# Shaping a nanobody's interface with an SCP2 domain

The target was an SCP2 domain-containing protein: MTTVADIVSTMKSKFNASAAAGLDLVFQFNIEDGDNHYLVVKDGTCEVVQGDAENPNVTLIMDSETLKGITSGETDGMQAFMAGKLRAEGDMMLAMKLGELFPV

The starting nanobody, numbered sequentially along its chain, was: QVQLQESGGGLVQPGGSLRLSCAASGFTFSNYAMSWVRQAPGEGREWVSSISSDGRRAYYADSVKGRFTIARDNVKNTLYLLMDSLKSDDTAVYYCARHKPRGLLSPESWGQGTQVTVSS

Computed backbone of the complex, before any changes:
């Protein structure tokens, strides 16, 4: 059984530190059928925290199946967004930055 | 290999219209979702609109909804942005972007941009 924590840990393992130089960003992941997590991307580092950030720069909303597919590279994130399986609130260009920070 | 070439920008008065084109080559255009992104002087990039690979779904930033139309011609391998009711706030370089078919939303290829200037 793959938990949301396992999925987010896998996502963190793909972190591209060179793309994160000089950043200070918080990405909230609201998981419709599991625990929420947020990522703190600061100065080339990435930290995963379970729960809800106070003031995230962008919030991504999806279920755990969609998150798993996106992080594994099996799911096209843009097509999931267009189908409503992935929603974004806040700065859409920061949401797009995630693909550079966590390439598949 | 992958090439995206934007065109159709120019100077236009407020309330005017423009049609931007993006000629694509070096890949199977019909397999990829595409976006328009703009950047005003001294500002970060702003997502404008996206369109699915088959052209059946389109999404727009609130700032352009109702005024801009994204379209594609998968026979001519061309992406379009039809801009109506232009405002000074629309002044920017407009970029065509190709998205990866996997993973998060990231564009992976960009054009060189075409300048749109809305000025009275």
């Amino acid at each position: 059984m793959t938990t949301v924590a396992d999925i987010v840990s896998t996502m963190k393992s793909k972190f591209n530190a060179s793309a994160a130089a000089g950043l200070d960003l918080v990405f909230q992941f609201n998981i419709e059928d599991g625990d929420n997590h947020y990522l703190v991307v600061k100065d080339g580092t990435c930290e995963v925290v379970q729960g809800d950030a106070e003031n995230p720069n962008v919030t991504l909303i999806m279920d755990s199946e969609t998150l798993k597919g996106i992080t594994s590279g099996e799911t096209d994130g843009m097509q999931a967004f267009m189908a409503g399986k992935l929603r974004a609130e806040g700065d859409m260009m920061l949401a797009m930055k995630l693909g550079e920070l966590f390439p598949v | 290999q992958v090439q995206l070439q934007e065109s159709g920008g120019g100077l236009v008065q407020p309330g005017g219209s423009l049609r931007l084109s993006c000629a694509a080559s070096g890949f199977t255009f019909s397999n990829y979702a595409m976006s328009w992104v703009r950047q005003a002087p001294g500002e970060g990039r702003e997502w404008v609109s996206s369109i699915s690979s088959d052209g059946r779904r389109a999404y727009y930033a609130d700032s352009v909804k109702g005024r801009f139309t994204i379209a594609r011609d998968n026979v001519k391998n061309t992406l379009y942005l039809l801009m109506d009711s232009l405002k000074s706030d629309d002044t920017a370089v407009y970029y065509c972007a190709r998205h990866k078919p996997r993973g998060l939303l990231s564009p992976e290829s960009w054009g060189q941009g075409t300048q749109v200037t809305v000025s009275s």

All structures and outcomes here were predicted by a model, not measured, and real binding may differ.

## CDR1 and CDR2

The first candidate put arginine in place of the nanobody's Ser35, in CDR1, and predicted affinity fell sharply. Serine had only grazed target Met78 and Met96, and with arginine the model found no reliable binding position. A long, charged side chain probably fitted poorly beside these nonpolar methionines. The starting design remained the parent.

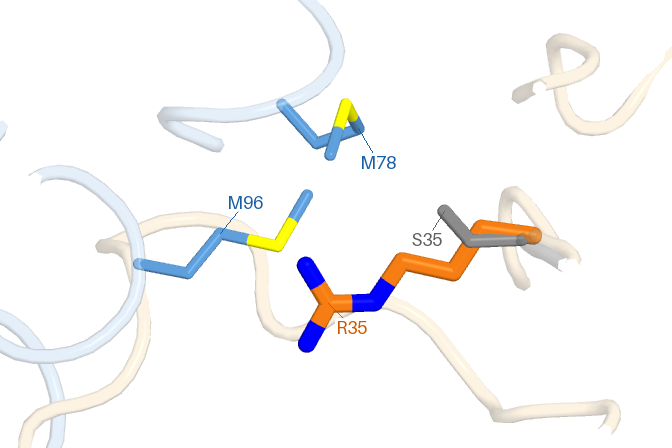
Arginine (orange) in place of Ser35 (gray), laid onto the parent's pose, with target Met78 and Met96 (blue). In every panel, a dashed line is a polar contact in that particular model; the text goes by what most predictions agree on, which may be fewer bonds.

With glycine in place of Ser50 and tyrosine in place of Arg57, both in CDR2, the nanobody was far less likely to bind, by the model. Arg57 had rested against target Met82 and Ala83 and hydrogen-bonded to the Met82 backbone, while Ser50 had brushed nearby methionines. The new complex was uncertain, and either mutation could have been responsible.

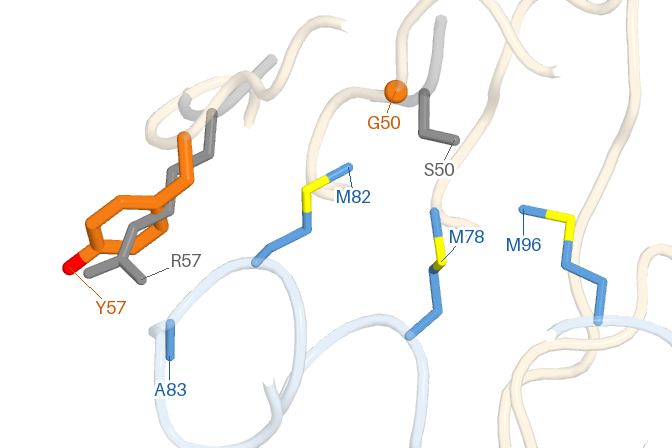
Glycine in place of Ser50 and tyrosine in place of Arg57, with target Met78, Met82, Ala83 and Met96.

Isoleucine in place of Ser52, also in CDR2, lowered predicted affinity. Both side chains lay against target Met82, and the nanobody's Leu104 gained a contact with target Gly99, so the contacts did not explain the decline.

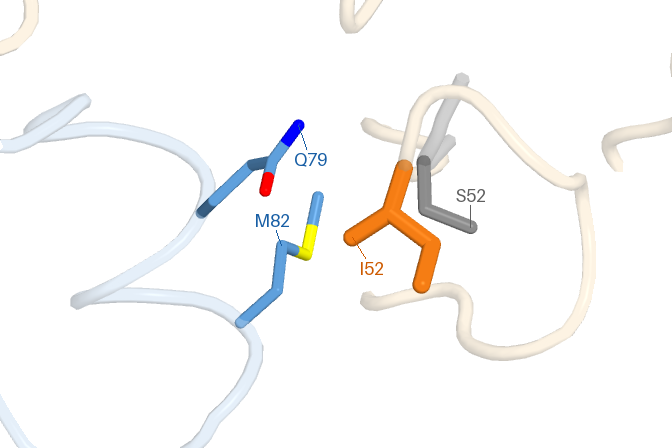
Isoleucine in place of Ser52, with target Gln79 and Met82.

## Around the target's Met78

Methionine in place of Ser52, together with alanine in place of Leu105 in CDR3, made binding less likely, by the model. Leu105 had nestled among target Met78, Phe81, Leu86, Ala95 and Met96. The candidate could not be placed reliably. Alanine was plausibly too small for that hydrophobic patch, although the CDR2 mutation may also have mattered.

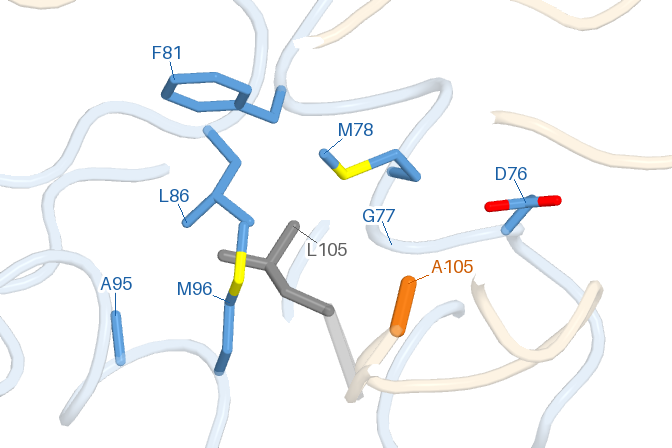
Alanine in place of Leu105, with target Met78, Phe81, Leu86, Ala95 and Met96.

The next candidate had glycine in place of Ser35 and asparagine in place of Ser50, and its predicted affinity fell. Both serines had skimmed the target's methionines. Asn50 now pressed against target Met78, but Gly35 made no consistent contact. Elsewhere, the nanobody's Val37 lost target Met93 and its Leu105 lost target Phe81, and new CDR3 contacts apparently did not compensate.

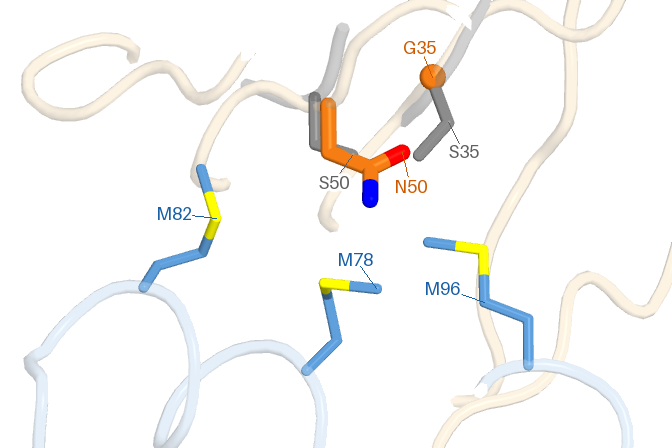
Glycine in place of Ser35 and asparagine in place of Ser50, with target Met78, Met82 and Met96.

Tryptophan in place of Ala33 in CDR1, with asparagine in place of Pro101 in CDR3, brought a steep fall in predicted affinity. Ala33 had sat against target Met78, whereas Pro101 had scarcely reached target Asp76. No dependable complex emerged. Crowding by the bulky tryptophan was a plausible cause, though it was not tested alone.

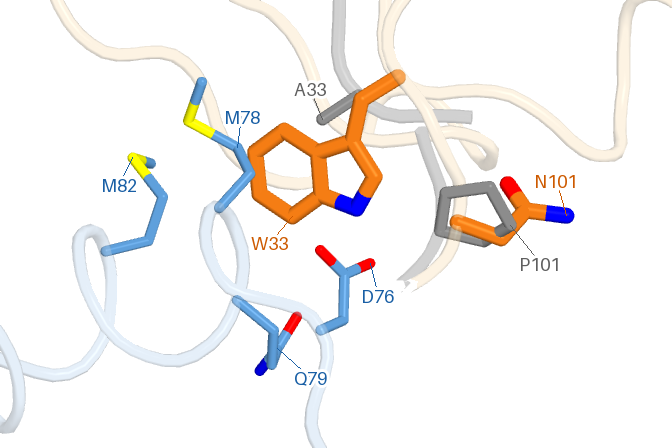
Tryptophan in place of Ala33 and asparagine in place of Pro101, with target Asp76, Met78, Gln79 and Met82.

With glutamine in place of His99 and threonine in place of Ser106, both in CDR3, predicted affinity dropped. His99 had contacted target Met78 and Met96, and Ser106 had touched target Gly99. Losing a ring beside the methionines may have hurt, but the modelled complex was too uncertain to tell.

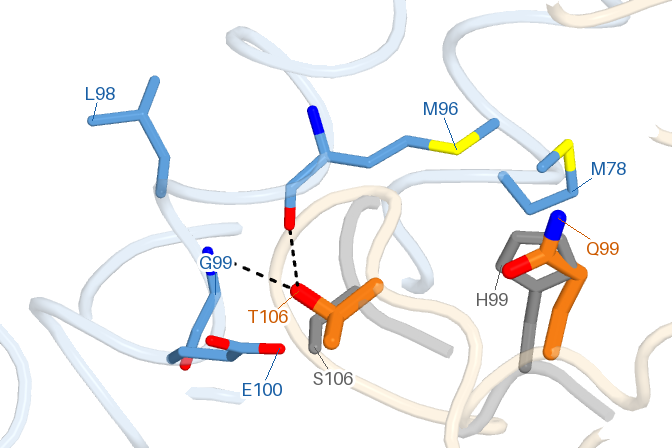
Glutamine in place of His99 and threonine in place of Ser106, with target Met78, Met96 and Gly99.

## The middle of CDR3

Isoleucine in place of Leu105 made the nanobody far more likely to bind, by the model. Ile105 kept target Met78, Phe81 and Met96, exchanged Leu86 and Ala95 for Gly77, and formed a backbone hydrogen bond with target Gly99. The neighbouring Leu104 also reached target Met11 and Phe102, and framework Arg45 met target Met93.

Isoleucine matches leucine in size but branches closer to the backbone, so the gain probably came from shape and from how the loop was seated. This candidate became the parent.

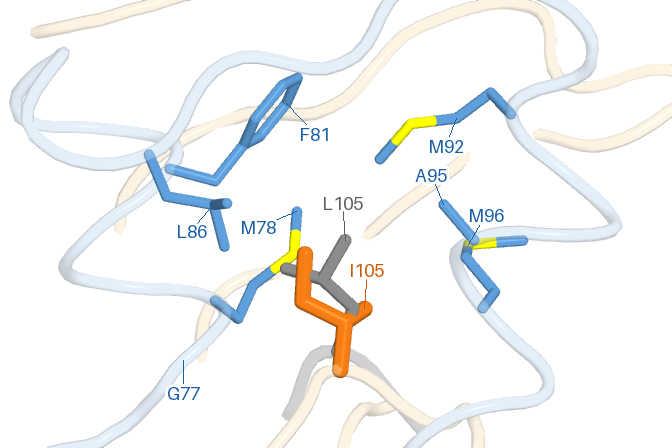
Isoleucine in place of Leu105, with target Gly77, Met78, Phe81 and Met96.

Serine in place of Gly103 and phenylalanine in place of Leu104 reduced predicted affinity. Gly103 had made backbone hydrogen bonds with target Thr75 and Gly77, and serine kept only the latter. Phe104 gained target Phe29 but lost Phe102, while the nanobody's Ile105 gave up its bond to target Gly99. Glycine permits backbone angles that other residues resist, which this loop may have needed.

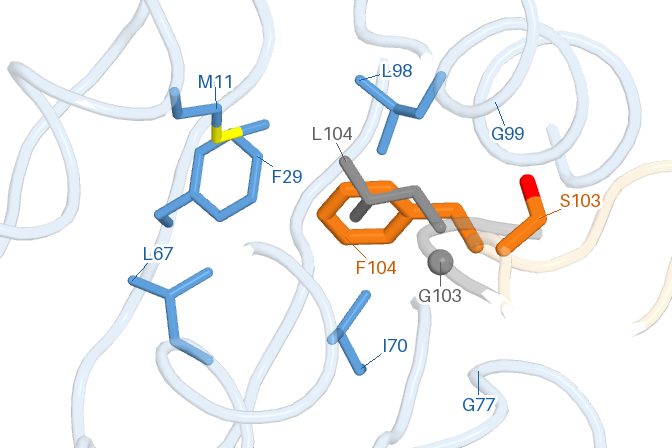
Serine in place of Gly103 and phenylalanine in place of Leu104, with target Met11, Phe29, Ile70, Gly77 and Leu98.

## CDR2 and the flanks of CDR3

With leucine in place of Tyr59 in CDR2 and alanine in place of Pro101 in CDR3, predicted affinity rose. Leu59 preserved the packing against target Phe81 and Met82 without tyrosine's hydrogen bond to the Met82 backbone, suggesting that a nonpolar side chain sufficed. Ala101, like proline, only grazed target Asp76. The contacts did not reveal the source of the gain, and both mutations passed into the new parent.

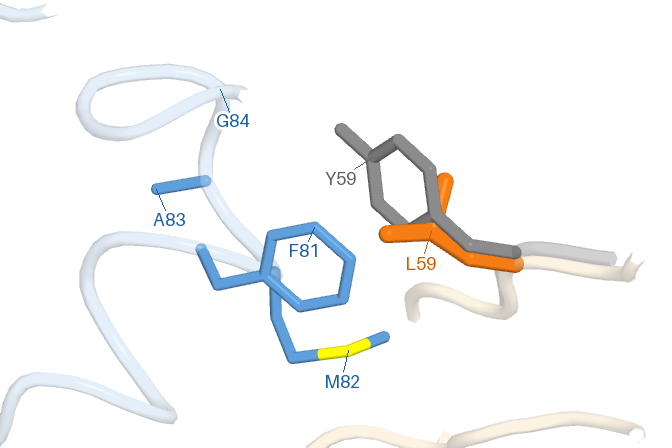
Leucine in place of Tyr59, with target Phe81, Met82, Ala83 and Gly84.

A candidate with tryptophan in place of Ala58 in CDR2 and glycine in place of Ser106 was much less likely to bind, by the model. Ala58 had lightly touched target Met82, but tryptophan found no steady partner. Gly106 lost serine's contact with target Gly99 and merely brushed Met96. The nanobody's Lys100 also lost a hydrogen bond to target Gly99, and its Ile105 left target Phe81. Glycine may have loosened the loop, though tryptophan's share was unknown.

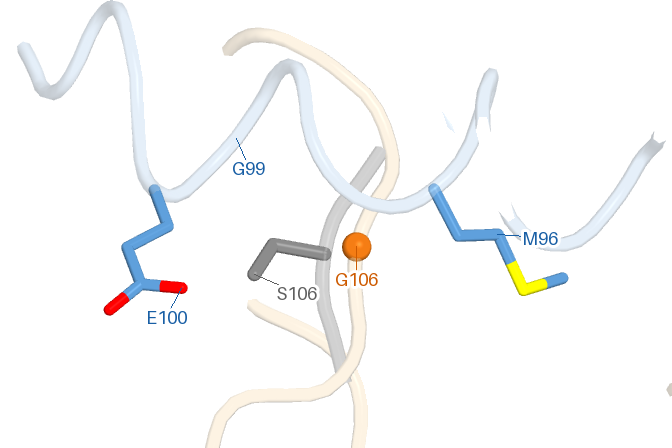
Glycine in place of Ser106, with target Met96, Gly99 and Glu100.

## Position 104 and its CDR3 neighbours

Phenylalanine in place of Leu104, this time alone, left predicted affinity about the same. The ring retained leucine's contacts with target Met11, Ile70, Leu98 and Phe102 and added Phe29 and Leu67, so touching more residues was not enough in itself. The result also pointed toward Ser103 as the liability in the earlier pair, although the parent had since changed. Leucine stayed.

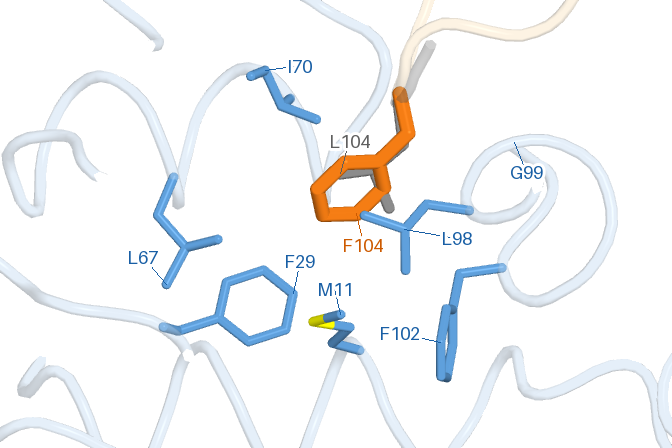
Phenylalanine in place of Leu104, with target Met11, Phe29, Leu67, Ile70, Leu98 and Phe102.

Tryptophan in place of Leu104, combined with glutamate in place of Ser106, raised predicted affinity. Trp104 kept target Met11, Ile70 and Leu98, lost Phe102, and reached Phe29, Met62, Leu67, Thr71, Leu86 and Gly99. It also formed a backbone hydrogen bond with target Met78, although the loop lost bonds to target Thr75 and Gly99. Glu106 touched target Gly99 as serine had.

The large indole ring seemed to fill a roomy hydrophobic pocket, but a contribution from glutamate could not be excluded. Both mutations were carried forward.

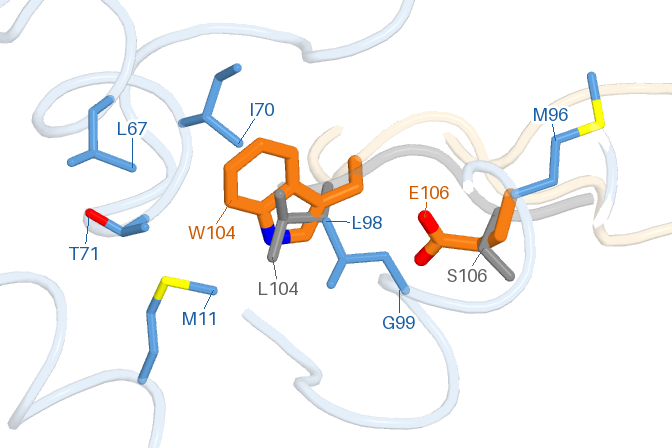
Tryptophan in place of Leu104 and glutamate in place of Ser106, with target Met11, Leu67, Ile70, Thr71 and Gly99.

Phenylalanine in place of His99 and tyrosine in place of Arg102 left the nanobody less likely to bind, by the model. Phe99 still lay against target Met78 and Met96, but Tyr102 only touched target Gly73, whose backbone arginine had hydrogen-bonded. The nanobody's Trp104 also lost target Leu86 and its bond to Met78. Either mutation might have shifted the loop.

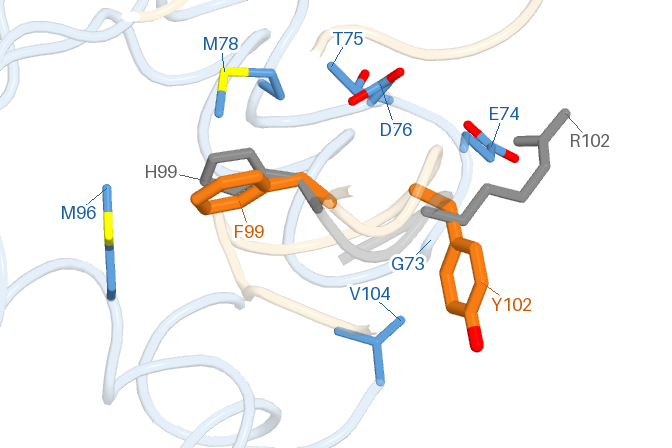
Phenylalanine in place of His99 and tyrosine in place of Arg102, with target Gly73, Met78 and Met96.

With tyrosine in place of His99 and threonine in place of Glu106, predicted affinity held roughly steady, and the parent was kept. Tyr99 retained target Met78 and Met96, and Thr106 retained target Gly99. The nanobody's Trp104 lost the same contacts as in the preceding candidate, so those losses alone probably did not explain that earlier fall.

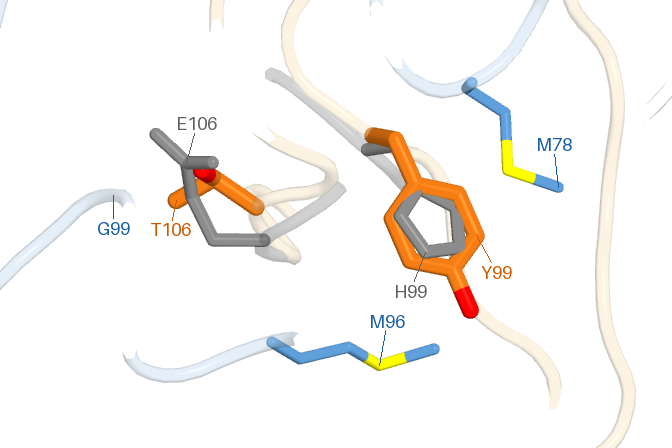
Tyrosine in place of His99 and threonine in place of Glu106, with target Met78, Met96 and Gly99.

Valine in place of Trp104 sent predicted affinity far below the parent's. Tryptophan had spanned the pocket lined by target Met11, Phe29, Ile70 and Leu98, and with valine the model settled on no convincing complex. Although hydrophobic, valine was probably too short to occupy a space that had accepted leucine, phenylalanine and tryptophan.

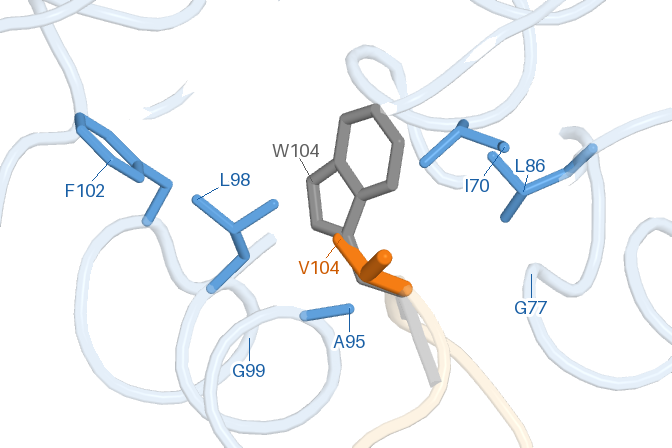
Valine in place of Trp104, with target Ile70, Leu86, Leu98 and Phe102.

## The whole interface

The best design carried Leu59, Ala101, Trp104, Ile105 and Glu106 and was, by the model, far more likely to bind than the starting nanobody. Its sequence was: QVQLQESGGGLVQPGGSLRLSCAASGFTFSNYAMSWVRQAPGEGREWVSSISSDGRRALYADSVKGRFTIARDNVKNTLYLLMDSLKSDDTAVYYCARHKARGWIEPESWGQGTQVTVSS

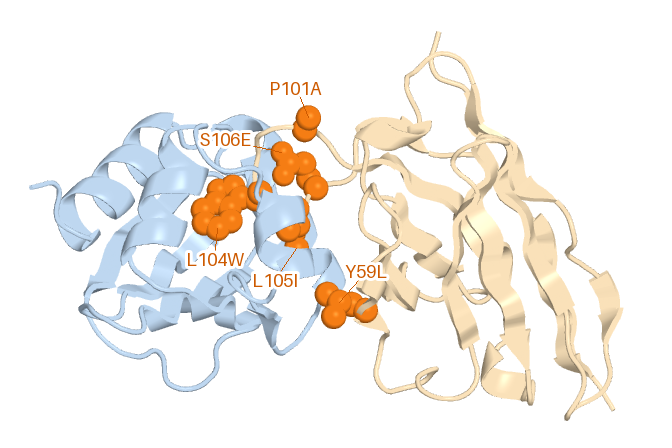
The final complex, with the target in pale blue, the nanobody in pale orange and side chains that differ from the start as orange spheres.

The predictions favored a mainly hydrophobic interface centred on two adjacent CDR3 residues. Position 104 called for a large nonpolar side chain, tryptophan in the best design. Position 105 preferred isoleucine to leucine against target Met78, Phe81 and Met96. Beside them, the nanobody's Arg102 and Gly103 hydrogen-bonded to the target's backbone, and its position 99 accepted histidine or tyrosine. Position 106 did not appear to require a charge. Farther out, nanobody Leu59 covered target Phe81 and Met82, while framework Val37, Arg45 and Trp47 lay against target Met92, Met93 and Met96.

The predictions argued against valine at nanobody position 104, arginine at 35 and isoleucine at 52. Less certainly, because the mutations came in pairs, they also disfavored tryptophan at 33 or 58, alanine at 105, glycine at 106, and replacing Ser50, Arg57, Arg102 or Gly103.